A tyrosine on an exposed β-strand sits at the centre of this site on the target, a CinA C-terminal domain-containing protein from a Flavobacteriales bacterium. The binder is an 87-residue minibinder. Every structure and outcome here reflects a computed picture of the interface, and none comes from an experiment.

Target sequence: MLILSNILNICLNNKKTISVAESCTSGNIASCLSLLPNSSLIFKGGIIAYQNSIKTNHLDIPLELIQQYTEVCPQVARLMAENILIKFNSDFSISTTGYAGPSGGNDLDPVGTIYIAVANKLRSYVQRFVFEGNRQNIIEQATQMALDLLYQEIKKDK

Starting binder: MSEREFRFPLNPDAAGAPDFDASPEGPIFFLQTYEADSGRKITLDVEVEPDGTVVVLRADRSLDDLSPDERRDLAAAIARRFREFVE

A model of the two together, with the target as the first chain:
């Protein structure tokens, strides 16, 4: 909970807002960001893009990109974060896409692979992680790491 | 045009590799824009591997025409962008 209060306090003090676009984390990042009192002053909301049709229709991700690379790739993660930022007019955004398991994955991206993107109005970055454990463990680790990456970007913002 | 994989170290002029700890954390990806001496703008899909190797996954224009000096400047720009993320 220390990280959540830190995110909240910095965003309150600097008048900054956050949006999310979640696939494999299933709204868990949004749940964390809405947990503390006064979160509505900084958390705008987001989209749970659990199916590819939601990514294409509501996050404006080109179907051709998903067909070429699958939805679990750095390009889709980046666009999820960039496009939710624009749609919600937030100062920061975070996105997740990956294989929480137990099925799925491929030789390049095994089960446990999660791409996490963070964006602000100036830049975006994606980082690939491979988490261990069962489905719940993978989702929990991805949620925590997304909050960590978001916090690091918020701290750097001027 | 054709996509090409470039591989080069983040700091081609410095001795030694970057000091990245081994971890479950994987490569970092971002879009890099670059303006060539000709004035042509190039957008690159960049991956920085944990050992500090830069891989250009895709570019919207060919990189074959870049001079050695331009390639060095591009590598420096990528390194600066990456350090903004990690620092």
């Amino acid at each position: 909970m220390l990280i959540l209060s830190n995110i909240l306090n910095i965003c309150l003090n600097n008048k900054k807002t956050i949006s999310v676009a979640e696939s494999c984390t299933s709204g868990n990042i949004a749940s964390c960001l809405s947990l503390l009192p006064n979160s509505s002053l900084i958390f705008k909301g987001g989209i749970i893009a659990y199916q590819n049709s939601i990514k294409t229709n509501h996050l404006d991700i080109p179907l051709e990109l998903i067909q070429q690379y699958t939805e679990v790739c750095p390009q889709v993660a980046r666009l999820m974060a960039e496009n939710i930022l624009i749609k919600f007019n937030s100062d920061f955004s975070i996105s997740t896409t990956g294989y929480a398991g137990p099925s799925g994955g491929n030789d390049l991206d095994p089960v446990g692979t999660i791409y996490i993107a963070v964006a602000n109005k100036l830049r975006s970055y994606v980082q690939r992680f491979v988490f261990e454990g069962n489905r719940q463990n993978i989702i929990e680790q991805a949620t925590q790491m997304a909050l960590d990456l978001l916090y690091q970007e918020i701290k750097k913002d001027k | 045009m054709s996509e090409r994989e470039f591989r080069f170290p983040l700091n081609p002029d410095a001795a030694g590799a970057p000091d990245f700890d081994a971890s479950p954390e994987g490569p970092i990806f971002f879009l890099q824009t670059y303006e060539a001496d000709s004035g042509r703008k190039i957008t690159l899909d960049v991956e920085v591997e944990p050992d500090g190797t830069v891989v250009v996954l895709r570019a919207d224009r060919s990189l074959d025409d870049l001079s050695p000096d331009e390639r060095r400047d591009l590598a420096a720009a990528i390194a600066r962008r990456f350090r903004e993320f990690v620092e």

In the starting model, binder Gly26, Pro27 and Phe29 pair through their backbone with the target strand at Val126 and Arg128. The central tyrosine, target Tyr125, meets binder Phe30 from strand 2 and Arg81 and Phe85 from the helix. Each round edits the incumbent, the best design so far, and is compared with it.

## Round 1: P24M, F29I, E84W

Together, P24M, F29I and E84W give a large predicted loss, and the variant cannot be placed reliably. In the incumbent, binder Phe29 rests against target Pro74, Tyr115 and Val126, while binder Glu84 forms a salt bridge with target Arg123. Losing the ring or the charge could explain the result.

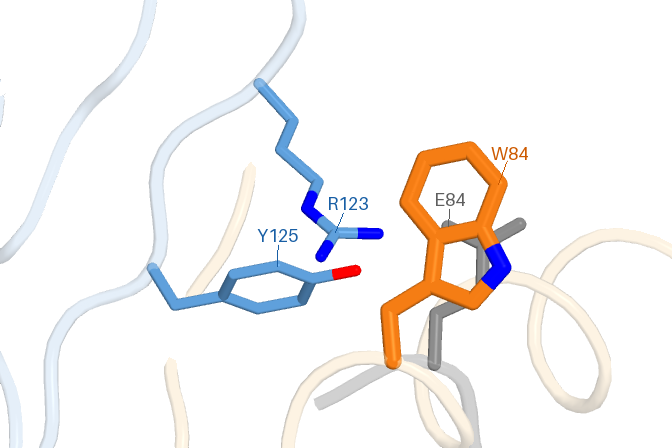
E84W overlaid on the earlier pose near target Arg123 and Tyr125, with the old side chain gray, the new one orange and target residues blue. Only one of the repeated predictions is pictured each time, with dashes for its possible hydrogen bonds; the discussion ignores those that don't recur across predictions.

## Round 2: L31V, R81L

With L31V and R81L, the design ranks far worse. Binder Val31 keeps the contact with target Arg78 and adds backbone pairing with Ser124, but binder Leu81 loses the arginine's packing and hydrogen bonding to target Tyr125. The binder shifts and its loop contacts rearrange, suggesting that the replaced side chains help set its position.

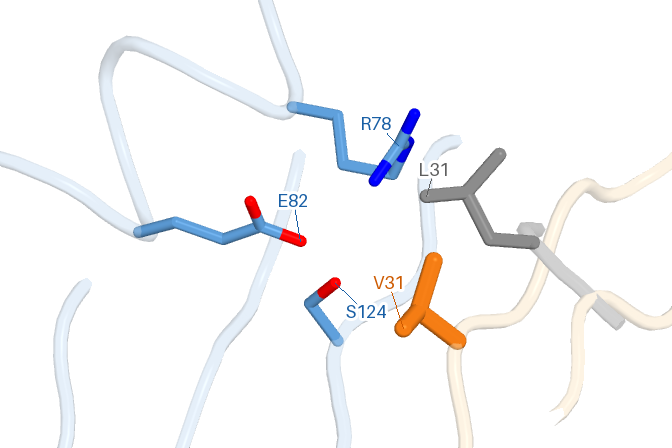
L31V beside target Arg78, Glu82 and Ser124.

## Round 3: P24F, R58I

The pair P24F and R58I ranks far worse, with no dependable pose. Binder Pro24 only grazes target Phe129 and Val130, whereas binder Arg58 makes a hydrogen bond to target Tyr69 that an isoleucine side chain cannot. That missing bond or the bulkier loop may be responsible.

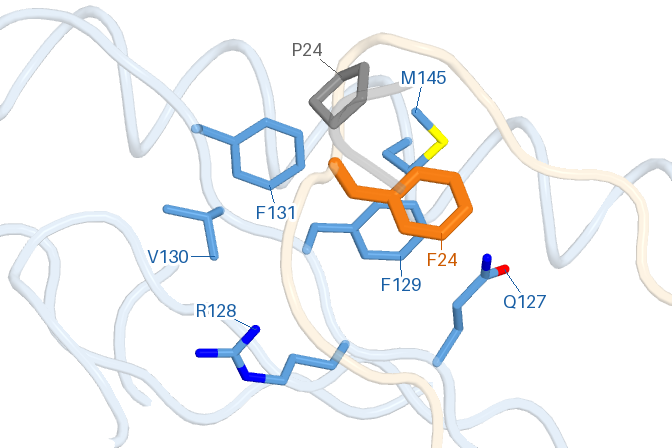
P24F overlaid on the earlier pose near target Gln127 to Phe131 and Met145.

## Round 4: R4K, D45E

R4K and D45E bring a predicted gain, and both enter the incumbent. Binder Asp45 only brushes target Gln75 and Arg78, but Glu45, longer by a methylene group, reaches Gln75 with a hydrogen bond. Binder position 4 has no lasting target contact before or after, so the added reach is the likelier cause, though it is not tested alone.

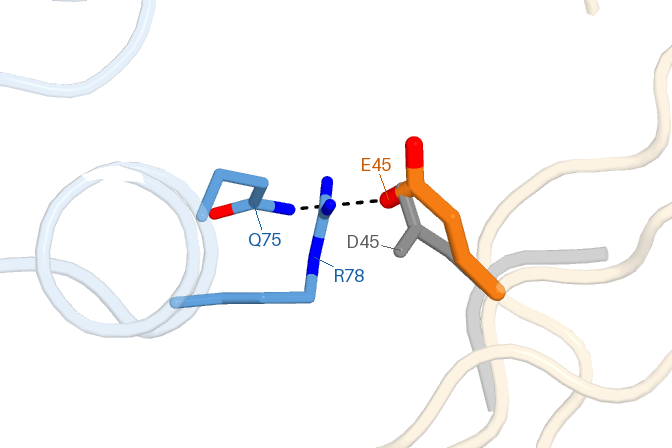
D45E beside target Gln75 and Arg78.

## Round 5: L31Y, R81M, F85I

A large predicted loss follows L31Y, R81M and F85I. Binder Tyr31 extends its packing from target Arg78 to Ser124 and Val126, but binder Met81 and Ile85 let go of target Tyr125. The pose shifts, also separating binder Phe29 from target Tyr115 and binder Glu45 from target Gln75. Extra strand contact apparently cannot offset these losses.

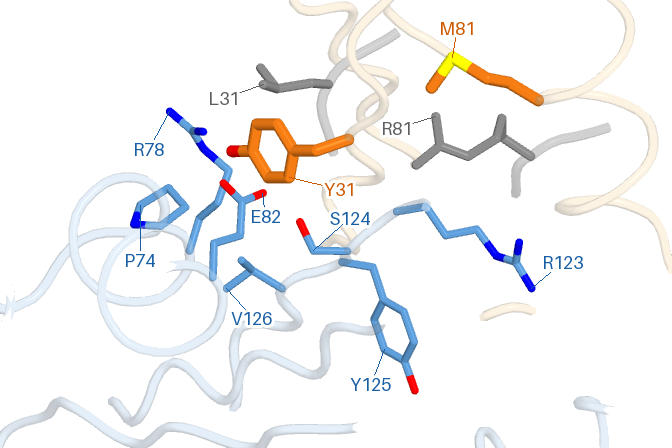
L31Y and R81M among target residues including Arg78 and Arg123 to Val126.

## Round 6: F30A, R81K, F85L

The variant carrying F30A, R81K and F85L ranks far worse and has no clear placement. All the replaced binder residues lie against target Tyr125 in the incumbent. Lysine keeps the charge but lacks arginine's flat guanidinium group, and alanine removes a whole ring, so the tyrosine probably loses much of its cover.

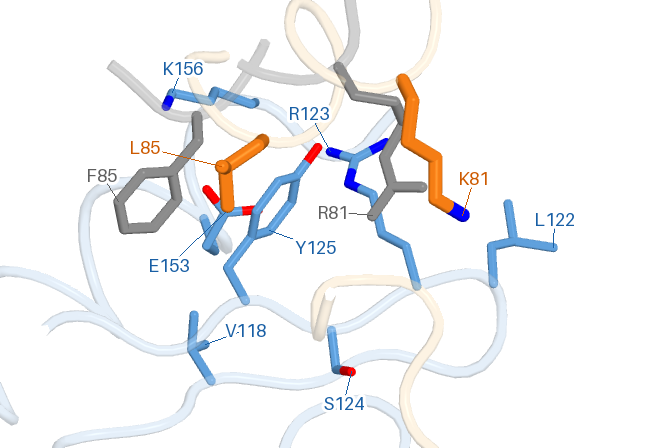
F85L and R81K overlaid on the earlier pose near target residues including Arg123, Tyr125 and Lys156.

## Round 7: R81W, E84Q

R81W with E84Q produces a large predicted loss and leaves the pose uncertain. Glutamine resembles binder Glu84 in size but cannot form its salt bridge to target Arg123. Tryptophan puts a rigid, bulky ring where binder Arg81 meets target Tyr125. Either edit could unseat the helix.

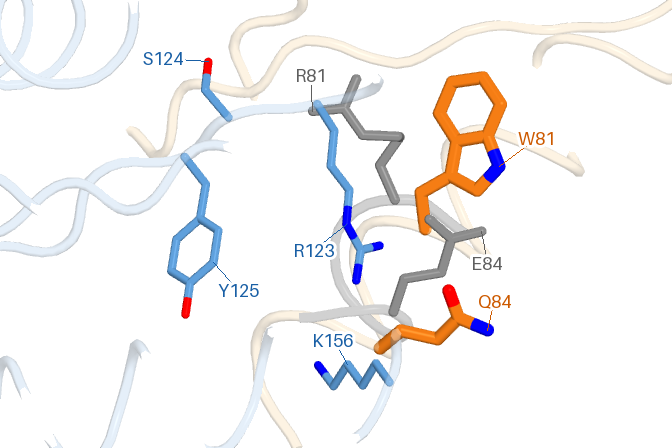
E84Q and R81W beside target Arg123, Ser124, Tyr125 and Lys156.

## Round 8: E25S, F30I, E87V

After E25S, F30I and E87V, the design ranks far worse, without a trustworthy pose. In the incumbent, binder Glu25 leans on target Phe129 and binder Phe30 on target Tyr125, while binder Glu87 hardly reaches target Lys156. A short serine and a branched isoleucine may fit those aromatic rings less well.

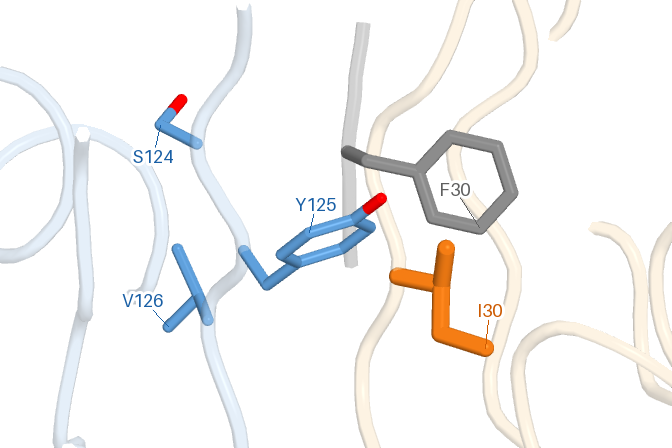
F30I beside target Ser124, Tyr125 and Val126.

## Round 9: P27A, F29H

P27A and F29H lead to a large predicted loss, and no reliable complex emerges. Binder Pro27 both lies against target Arg128 and pairs with its backbone, an arrangement that a more flexible alanine might loosen. Histidine is more polar than binder Phe29 and may be less suited to target Pro74, Tyr115 and Val126.

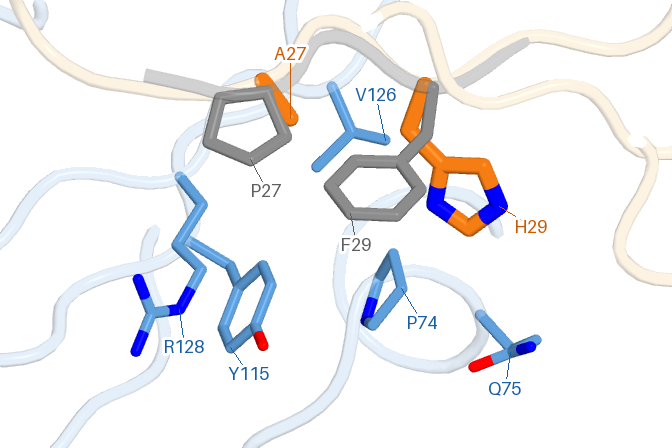
F29H and P27A overlaid on the earlier pose near target Pro74, Gln75, Tyr115, Val126 and Arg128.

## Round 10: R81I, E84K, E87A

The combination of R81I, E84K and E87A ranks far worse, with its placement unresolved. Binder Lys84 would present a positive charge to target Arg123, plausibly turning attraction into repulsion. Isoleucine also lacks the reach with which binder Arg81 meets target Tyr125.

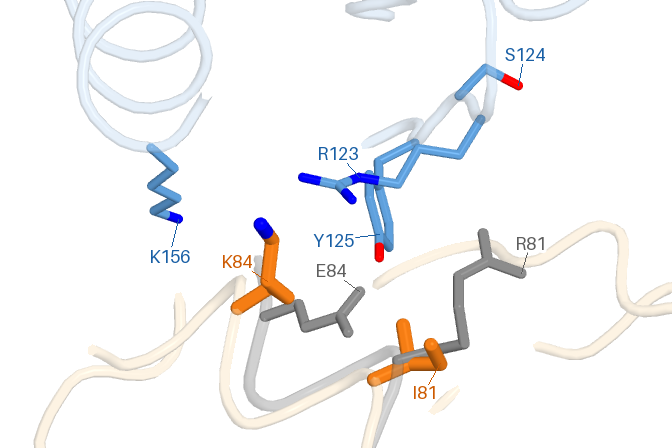
E84K and R81I overlaid on the earlier pose near target Arg123, Ser124, Tyr125 and Lys156.

## Round 11: F29I, E45Y

For F29I and E45Y, the predicted loss is large and the pose is unclear. The edits replace the binder ring that meets target Pro74, Tyr115 and Val126, and the glutamate that bonds to target Gln75. Repeated losses with edits at binder Phe29 suggest that its ring matters, although other edits always accompany them.

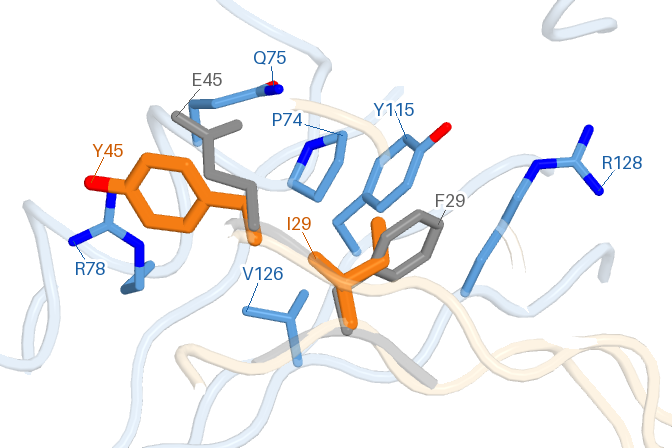
F29I and E45Y overlaid on the earlier pose near target residues including Pro74, Gln75, Tyr115 and Val126.

## Round 12: I28S, L31E, R81W

With I28S, L31E and R81W, the variant ranks far worse and cannot be positioned with confidence. Binder Ile28 and Leu31 normally offer nonpolar surfaces to target Gln127 and Arg78, respectively. Binder Glu31 could in principle pair with that arginine, but any benefit seems outweighed by lost packing or the removal of binder Arg81.

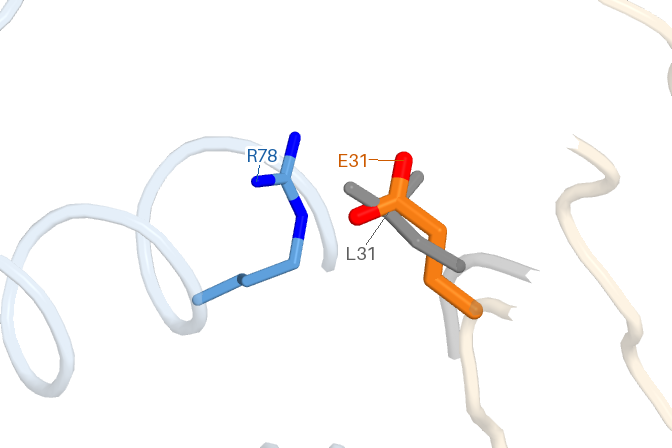
L31E overlaid on the earlier pose near target Arg78.

## Round 13: E25Y, E84K

E25Y and E84K yield a large predicted loss, with no settled pose. The charge reversal opposite target Arg123 is again a plausible cause, this time with binder Arg81 intact. A bulky tyrosine where binder Glu25 meets target Phe129 may also contribute.

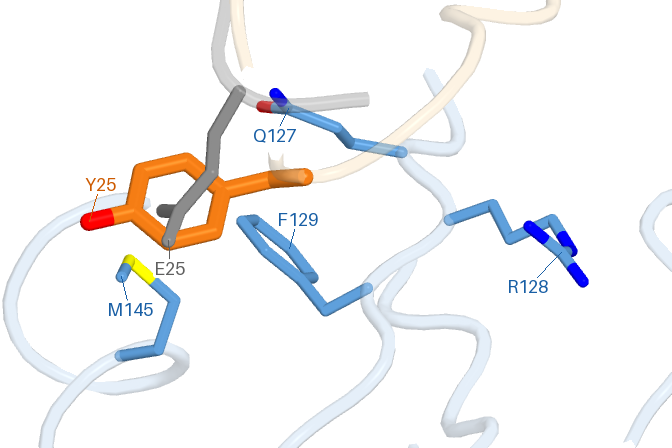
E25Y overlaid on the earlier pose near target Gln127, Arg128, Phe129 and Met145.

## Round 14: P24E, E25D, E45S

The design with P24E, E25D and E45S ranks far worse, and its position on the target is doubtful. Serine is probably too short to keep binder Glu45's hydrogen bond to target Gln75. The binder loop also loses a proline near target Gln127 and some reach toward target Phe129.

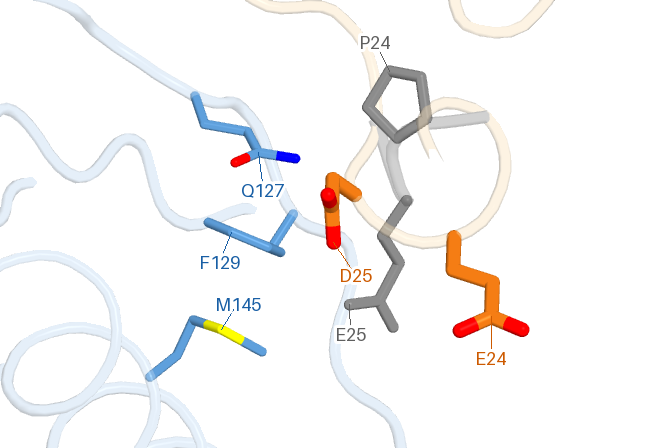
E25D and P24E overlaid on the earlier pose near target Gln127, Phe129 and Met145.

## Round 15: P24I, E25P, F85I

With P24I, E25P and F85I, the design ranks better and becomes the incumbent. Each new binder residue keeps its predecessor's role: Ile24 skims target Gln127, Pro25 rests on target Phe129, and Ile85 meets target Tyr125 while retaining the backbone hydrogen bond with Lys156.

Elsewhere, binder Ile28 gains contact with target Tyr125. Binder Arg81 gives up its hydrogen bonds to that tyrosine and settles against target Arg123 despite their like charges. Better nonpolar packing may explain the gain, but no single edit can be credited. F85I also appears in round 5, so that loss probably depends on the accompanying edits.

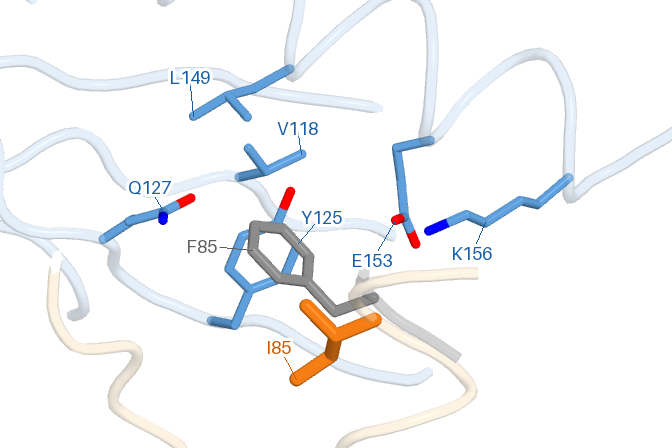
F85I among target Val118, Tyr125, Gln127, Leu149, Glu153 and Lys156.

## Round 16: E49Q, S62D, A75R

E49Q, S62D and A75R leave the ranking essentially unchanged, and the incumbent stays. None of these binder positions consistently touches the target before or after. Binder Ile28 loses its contact with target Tyr125, with little apparent effect.

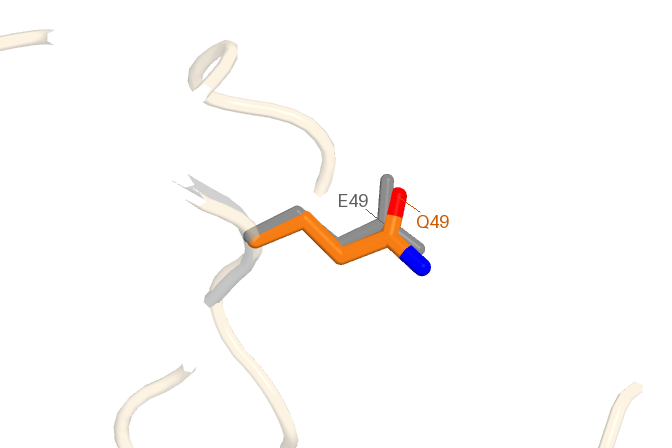
E49Q, with no target residue near enough to be drawn.

## What the predictions favor

The best design overall comes from round 15. It carries R4K, D45E, P24I, E25P and F85I, ranks better than the start and has a confidently predicted interface.

Final binder: MSEKEFRFPLNPDAAGAPDFDASIPGPIFFLQTYEADSGRKITLEVEVEPDGTVVVLRADRSLDDLSPDERRDLAAAIARRFREIVE

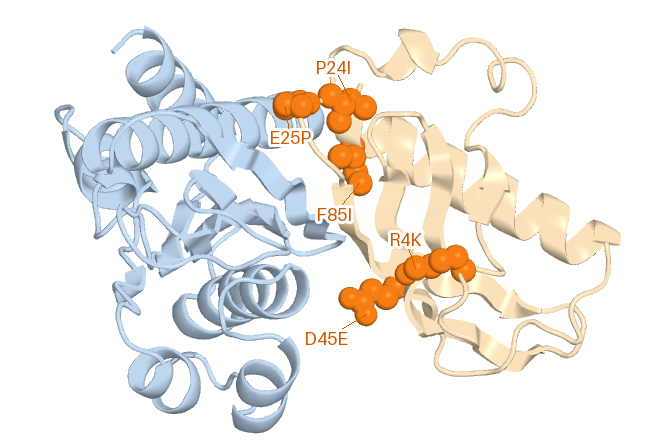
The final complex, with the target pale blue, the binder pale orange and side chains that differ from the start as orange spheres.

The predictions favor a binder that pairs its backbone with target Val126 and Arg128 and surrounds that pairing with nonpolar side chains. Binder Pro27 lies against target Arg128, binder Phe29 covers target Pro74, Tyr115 and Val126, and binder Leu31 meets target Arg78. Binder Ile28, Phe30 and a hydrophobic residue at position 85, which need not be aromatic, gather around target Tyr125. Opposite target Phe129, binder position 25 accepts proline and needs no charge.

Around this core, the favored designs have glutamate at binder position 45 to reach target Gln75, glutamate at 84 to pair with target Arg123, and arginine at 81. Every variant replacing binder Arg81 ranks far worse, although its hydrogen bonds to target Tyr125 appear dispensable.

Because edits always come in groups, these preferences remain inferences. The predictions argue against removing the rings at binder positions 29 and 30, making the packing residues of strand 2 polar, neutralizing or reversing the charge at 84, and adding strand contacts at the expense of the helix's hold on the target.